# A minibinder for a Pseudoclavibacter DUF222 protein

The starting design is a 94-residue minibinder that lays its second helix across a largely helical surface of a DUF222 domain-containing protein from Pseudoclavibacter. All structures and outcomes here are computed predictions, with no experimental testing behind them.

Target sequence: MSPDIVAARDALHIARLMRAEYLLGVNDAVLTIDDVIRSSRQPARSPLRRIQLRQLLMAQTGTGPKGADLTIERMFDLLELRRPPKRPTIAWLLDERAGGVRLRAFLDARTTSSEPPWPQWPYETTRGKSQ

Starting design: DEAFIEELEEMVDNFRATLKEIKADDDISPDDIIDLAWSAGWVFEQTLEKAYDRDGGDDIEEFVNRLYSKLDDILSDYSDRVDDDDDDDDDDDD

The binder's Leu36, Ser39, Trp42 and Val43 cover an alanine-rich stretch of the target, while its Asp32 and Asp35 pair with target Arg16. From the first helix, Thr18, Glu21 and Ile22 meet the target's N-terminal end. Substitutions are always in the binder, and each variant is compared with the template, the best design so far.

## Variant 1

Q: What comes of asparagine in place of Asp35, proline in place of Ala40 and valine in place of Asp94?

A: Predicted affinity falls sharply, and no reliable pose emerges. Asparagine lacks the charge that paired Asp35 with target Arg16, and proline may distort the binding helix. Position 94 had no lasting contact.

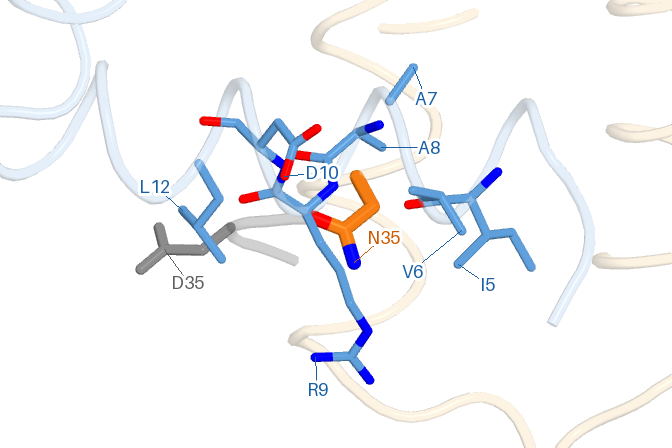
Asn35 near target Arg9 and Leu12, overlaid on the template's pose, with the old side chain gray, the new orange and target residues blue. Each close-up shows one of several predicted models, with close polar atoms joined by dashes; the text follows the consensus of the predictions, so the two can differ.

## Variant 2

Q: What about arginine in place of Glu21, glutamate in place of Asp27 and tyrosine in place of Ser39?

A: The variant ranks far lower and cannot be placed confidently. Ser39 sat against target Ala11 and Leu12, where a ring may not fit. Glu21's hydrogen bond to target Ser2 is also at risk; Asp27 only grazed the target.

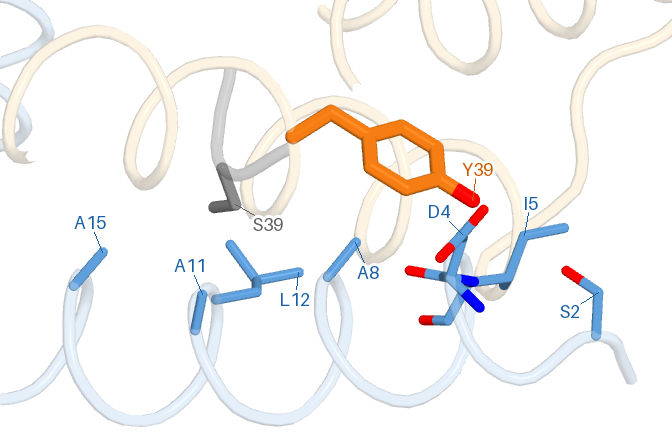
Tyr39 beside target Ala11 and Leu12, overlaid on the template's pose.

## Variant 3

Q: How do lysine in place of Asp32, aspartate in place of Leu36 and phenylalanine in place of Trp42 fare?

A: They are predicted to diminish binding greatly, leaving the pose uncertain. Lys32 could repel target Arg16, and Asp36 puts charge where leucine covered target Ala8 and Leu12. Phenylalanine lacks the ring NH suited to Trp42's hydrogen bond with the backbone of target Pro43.

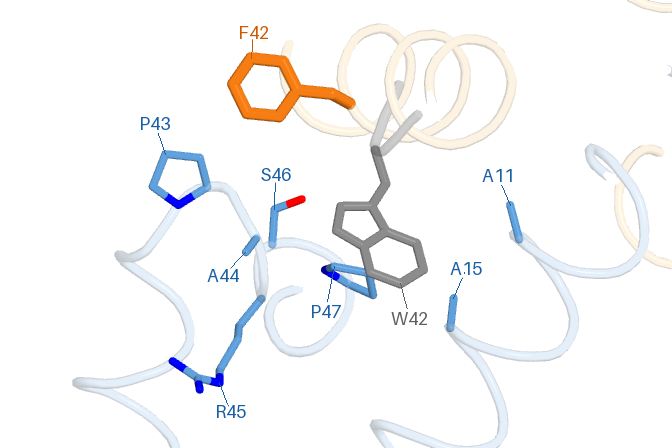
Phe42 with target Ala11, Ala15, Pro43 and Pro47.

## Variant 4

Q: What follows from arginine in place of Ile34, histidine in place of Leu36 and threonine in place of Asp94?

A: The variant ranks much lower, with no dependable pose. Polar histidine may fit poorly against target Ala8 and Leu12, and Arg34 brings positive charge near target Arg50, which isoleucine only brushed.

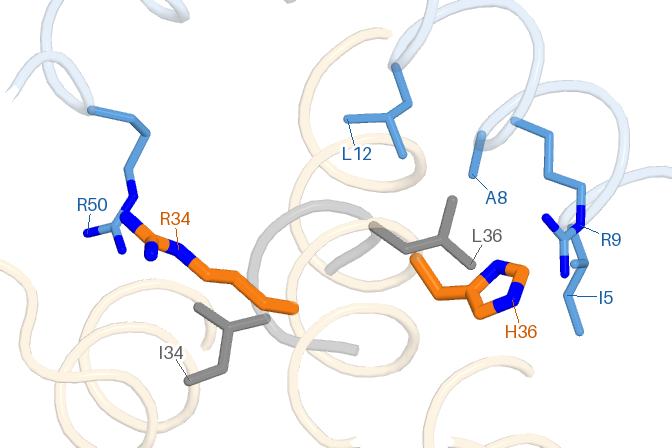
His36 and Arg34 with target Ala8, Leu12 and Arg50, overlaid on the template's pose.

## Variant 5

Q: What happens with phenylalanine in place of Tyr68 and arginine in place of Asp73?

A: The pair is predicted to be harmful, and the pose becomes uncertain. Neither third-helix residue touched the target consistently, so the contacts offer no explanation.

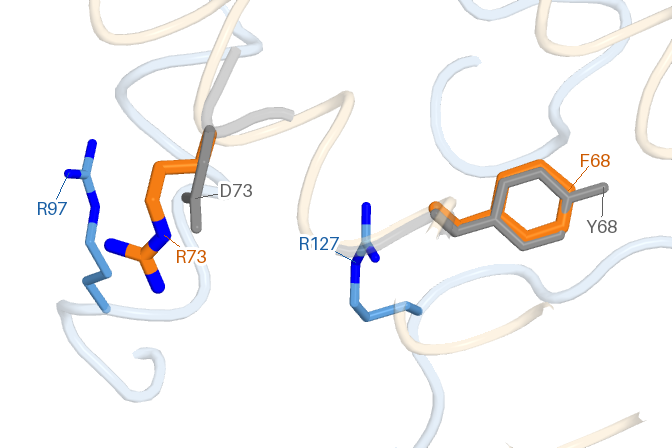
Phe68 and Arg73 with target Arg97 and Arg127.

## Variant 6

Q: What about threonine in place of Ile28, aspartate in place of Leu36 and tryptophan in place of Ser39?

A: Predicted affinity falls steeply, without a settled pose. Ile28 was peripheral, but the other substitutions put charge and bulk on either side of target Leu12, plausibly spoiling the close fit between helices.

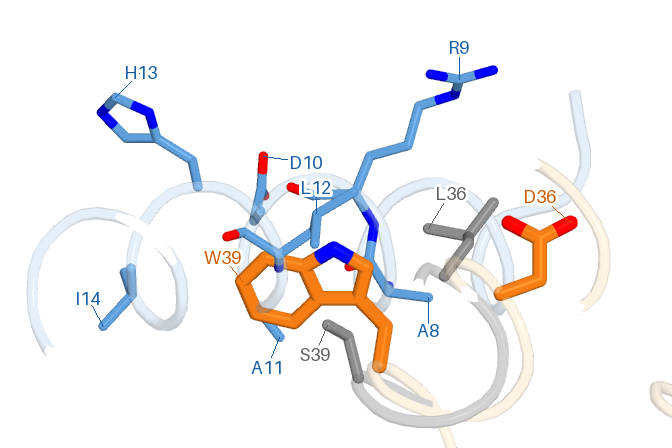
Asp36 and Trp39 by target Ala8, Ala11 and Leu12, overlaid on the template's pose.

## Variant 7

Q: How do phenylalanine in place of Ser39, methionine in place of Glu45 and isoleucine in place of Asp94 perform?

A: They rank far lower, with no trustworthy pose. Another ring at 39 suggests crowding against target Ala11 and Leu12, though methionine also gives up the carboxylate that hydrogen-bonded to target Ser46.

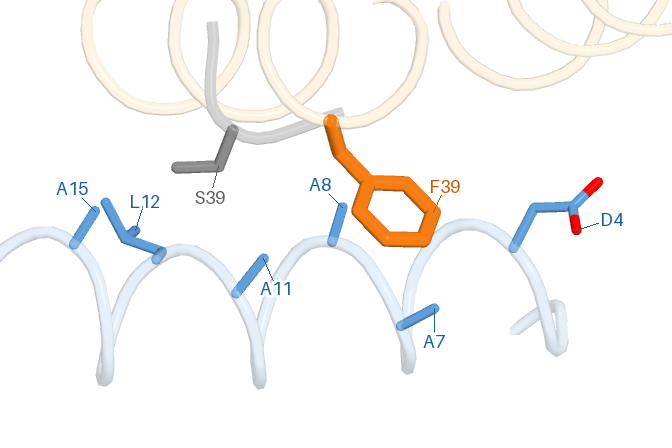
Phe39 near target Ala11 and Leu12, overlaid on the template's pose.

## Variant 8

Q: What results from phenylalanine in place of Trp38, arginine in place of Thr47 and glutamine in place of Asp72?

A: These are predicted to boost binding, and the variant becomes the template. Arg47 forms a salt bridge with target Asp4, where threonine had no stable contact. Phe38 still rests on target Arg50, which now also pairs with binder Asp35, while Gln72 loses a faint contact with target Arg49. The added charge pairs may account for the gain.

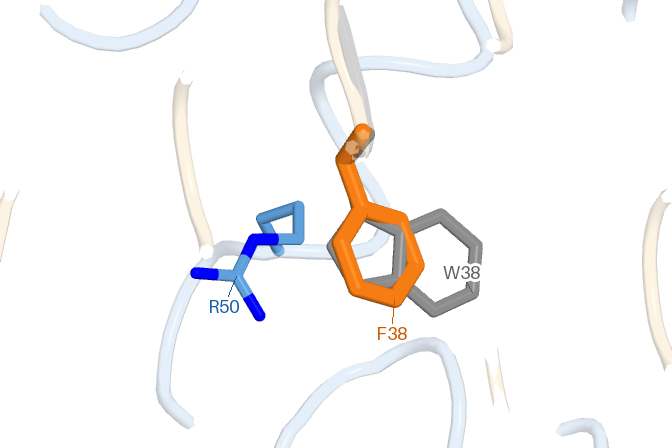
Phe38 with target Arg50.

## Variant 9

Q: What about glutamate in place of Ile22, arginine in place of Asp32 and methionine in place of Arg47?

A: Predicted affinity falls heavily, and no clear pose remains. The charges that paired with target Arg16 and Asp4 are gone, and a carboxylate replaces the hydrophobic partner of target Ile5. Any of these could contribute.

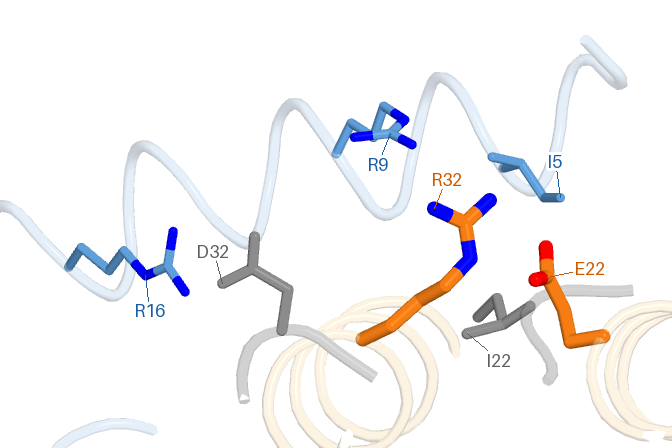
Glu22 and Arg32 with target Ile5, Arg9 and Arg16, overlaid on the template's pose.

## Variant 10

Q: How do lysine in place of Glu21 and isoleucine in place of Leu36 fare?

A: The variant ranks much lower and lacks a reliable pose. Isoleucine stays hydrophobic, but its branch near the backbone may fit target Ala8 and Leu12 poorly. Reversing the charge beside target Ser2 could equally be responsible.

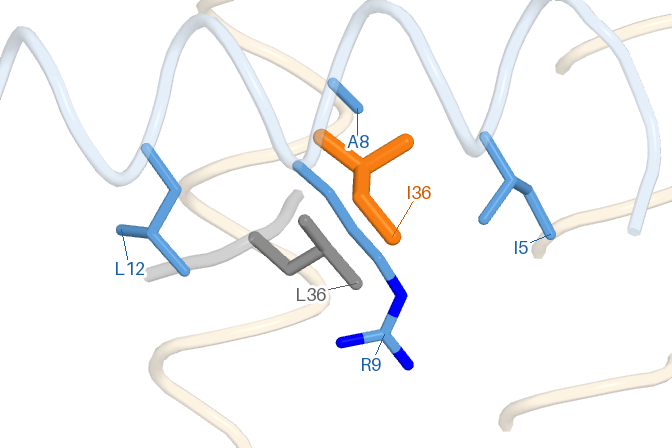
Ile36 by target Ala8, Arg9 and Leu12, overlaid on the template's pose.

## Variant 11

Q: What comes of lysine in place of Asn14 and glutamate in place of Asp77?

A: Predicted affinity rises, making this the template. Asn14 grazed target Asp4, but neither new residue holds a contact, so the cause is unclear. Both favor helices more than their predecessors, which might help.

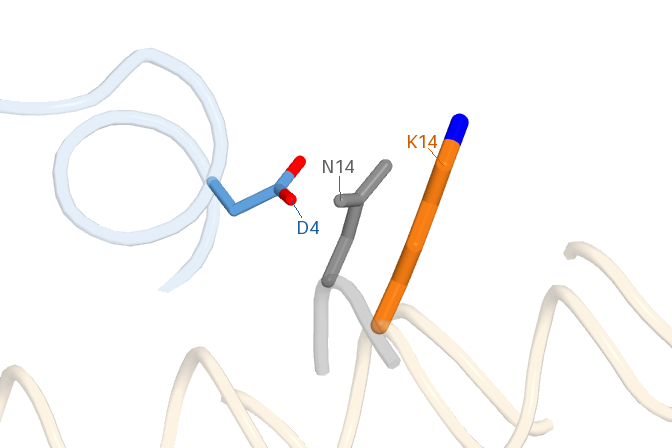
Lys14 with target Asp4.

## Variant 12

Q: What happens with tryptophan in place of Phe38 and threonine in place of Arg47?

A: Restoring these starting residues is predicted to be harmful. Trp38 reaches target Ala91 as well as Arg50, and binder Ser69 gains a hydrogen bond to target Glu96. However, the salt bridge to target Asp4 disappears, as does binder Val43's contact with target Ala7. Those losses appear to outweigh the gains.

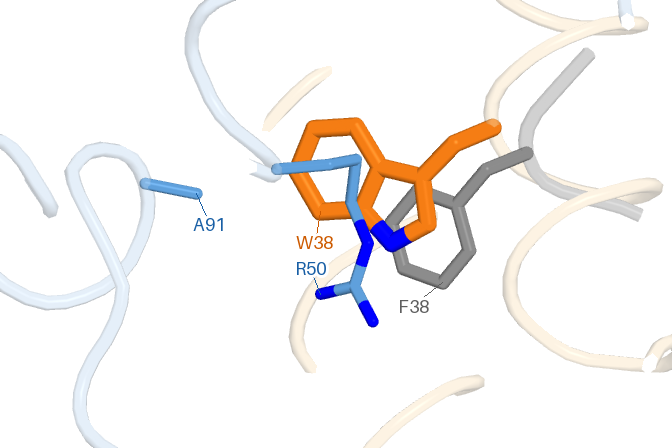
Trp38 with target Arg50 and Ala91.

## Variant 13

Q: What about tyrosine in place of Val43 and glutamine in place of Asp90?

A: They rank far lower, and the binder cannot be positioned confidently. Valine rested on target Ala7, probably too close for a large ring. Asp90 made no lasting contact.

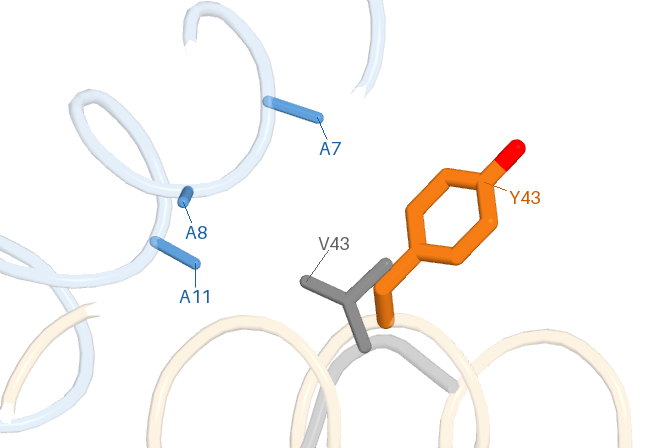
Tyr43 with target Ala7, Ala8 and Ala11.

## Variant 14

Q: How do methionine in place of Ile22, asparagine in place of Asp32 and lysine in place of Leu36 perform?

A: They are predicted to diminish binding severely, with the pose unresolved. Asn32 cannot form a salt bridge with target Arg16, and Lys36 brings positive charge beside target Arg9. Methionine may also alter the fit on target Ile5.

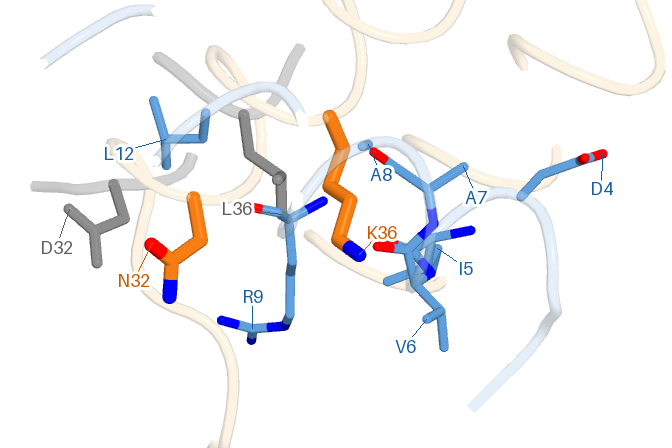
Asn32 and Lys36 with target Ala8, Arg9 and Leu12, overlaid on the template's pose.

## Variant 15

Q: What follows from valine in place of Ile22 and tryptophan in place of Phe38?

A: Predicted affinity falls a long way, and no dependable pose emerges. Earlier designs kept a pose with Trp38 on target Arg50, so suspicion leans toward valine, which may be too short to cover target Ile5.

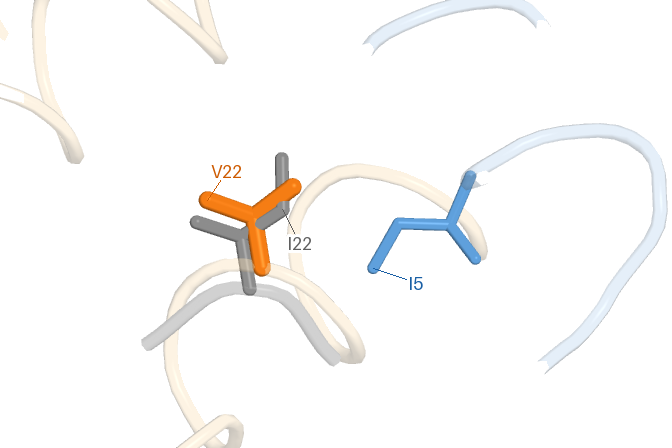
Val22 with target Ile5.

## Variant 16

Q: What results from glutamate in place of Asp32 and lysine in place of Glu45?

A: The variant ranks far lower. The longer Glu32 pairs with target Arg9 instead of Arg16, and Lys45 loses what had become a faint contact with target Ser46. Binder Trp42 also loses its hydrogen bond to target Pro43. Keeping the charge at 32 may not be enough, though Lys45 could be the cause.

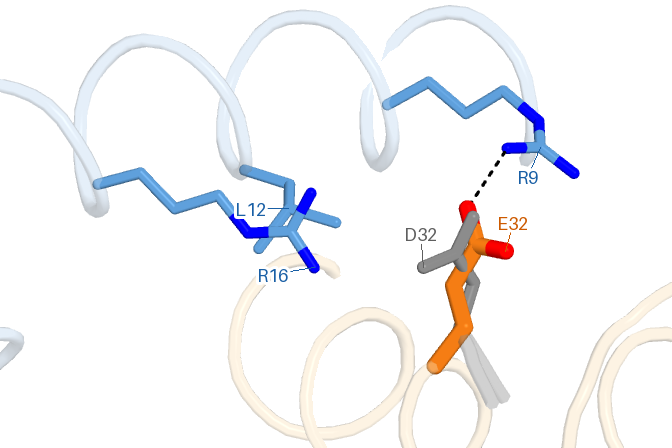
Glu32 with target Arg9, Leu12 and Arg16.

## Variant 17

Q: What about methionine in place of Val43, glutamine in place of Phe44 and serine in place of Asp90?

A: These are predicted to be very harmful, leaving no convincing pose. Methionine may crowd target Ala7, and glutamine removes the ring that lay against target Asp4.

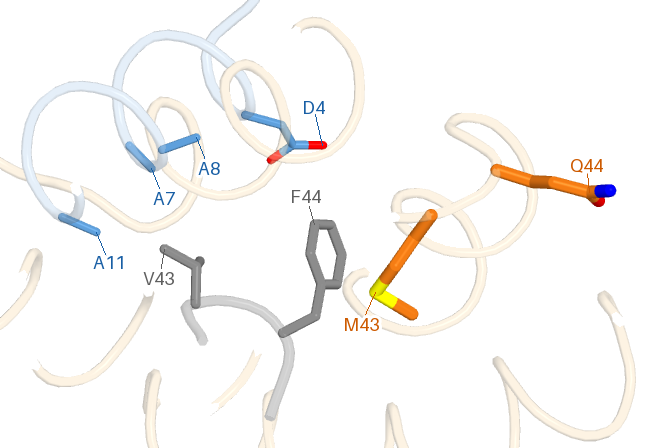
Met43 and Gln44 near target Asp4 and Ala7, overlaid on the template's pose.

## Variant 18

Q: How do leucine in place of Ile28, alanine in place of Ser39 and glutamate in place of Asp90 fare?

A: The variant ranks higher and becomes the template. Ala39 keeps serine's contacts with target Ala11 and Leu12, and a small, nonpolar helix former plausibly suits that spot. Leu28 still only brushes target Arg9, and Glu90 has no stable contact. Binder Asp31 also gains a salt bridge with target Arg87, so no single change can be credited.

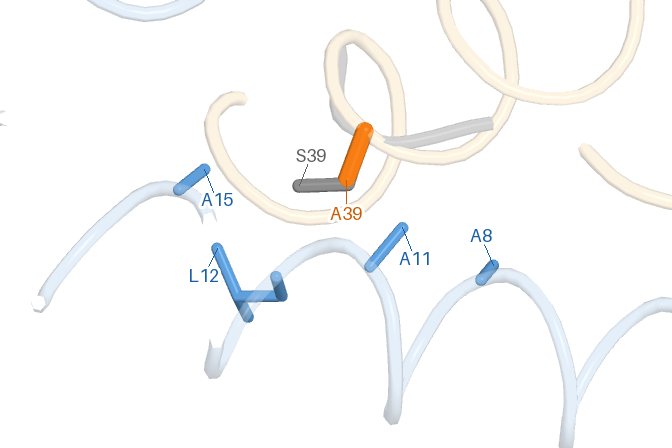
Ala39 with target Ala8, Ala11, Leu12 and Ala15.

## What this target wants from a binder

The best design is variant 18, which also carries the substitutions of variants 8 and 11. It ranks far higher than the start and has a confidently predicted interface.

Final design: DEAFIEELEEMVDKFRATLKEIKADDDLSPDDIIDLAFAAGWVFEQRLEKAYDRDGGDDIEEFVNRLYSKLQDILSEYSDRVDDDDDDDEDDDD

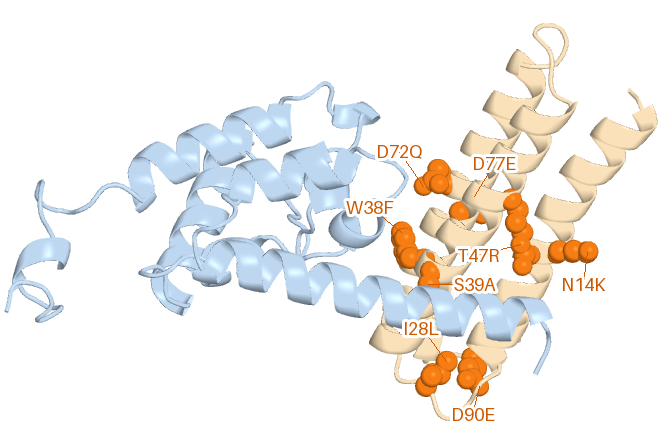
The final complex, with the target pale blue, the binder pale orange and side chains that differ from the start as orange spheres.

The predictions favor a close-fitting hydrophobic center: Leu36 on target Ala8 and Leu12, small Ala39 against target Ala11, and compact Val43 on target Ala7. Binder Trp42 spans target Ala11, Ile14, Ala15, Met18 and Pro47 and hydrogen-bonds to the backbone of Pro43. Binder Thr18 and Ile22 cover target Ile5, while Glu21 hydrogen-bonds to target Ser2.

Around this center, they favor complementary charges. Binder Asp25, Asp31 and Asp32 pair with target Arg9, Arg87 and Arg16 respectively, and Asp35 reaches target Arg16, Arg19 and Arg50. Binder Arg47 pairs with target Asp4, and the rings of Phe38 and Phe44 rest on target Arg50 and Asp4.

They disfavor bulk at binder positions 39 and 43, polar or charged residues at 36, positive charge at 21 or 32, and replacing Ile22. Every variant combined several substitutions, so these preferences remain inferences.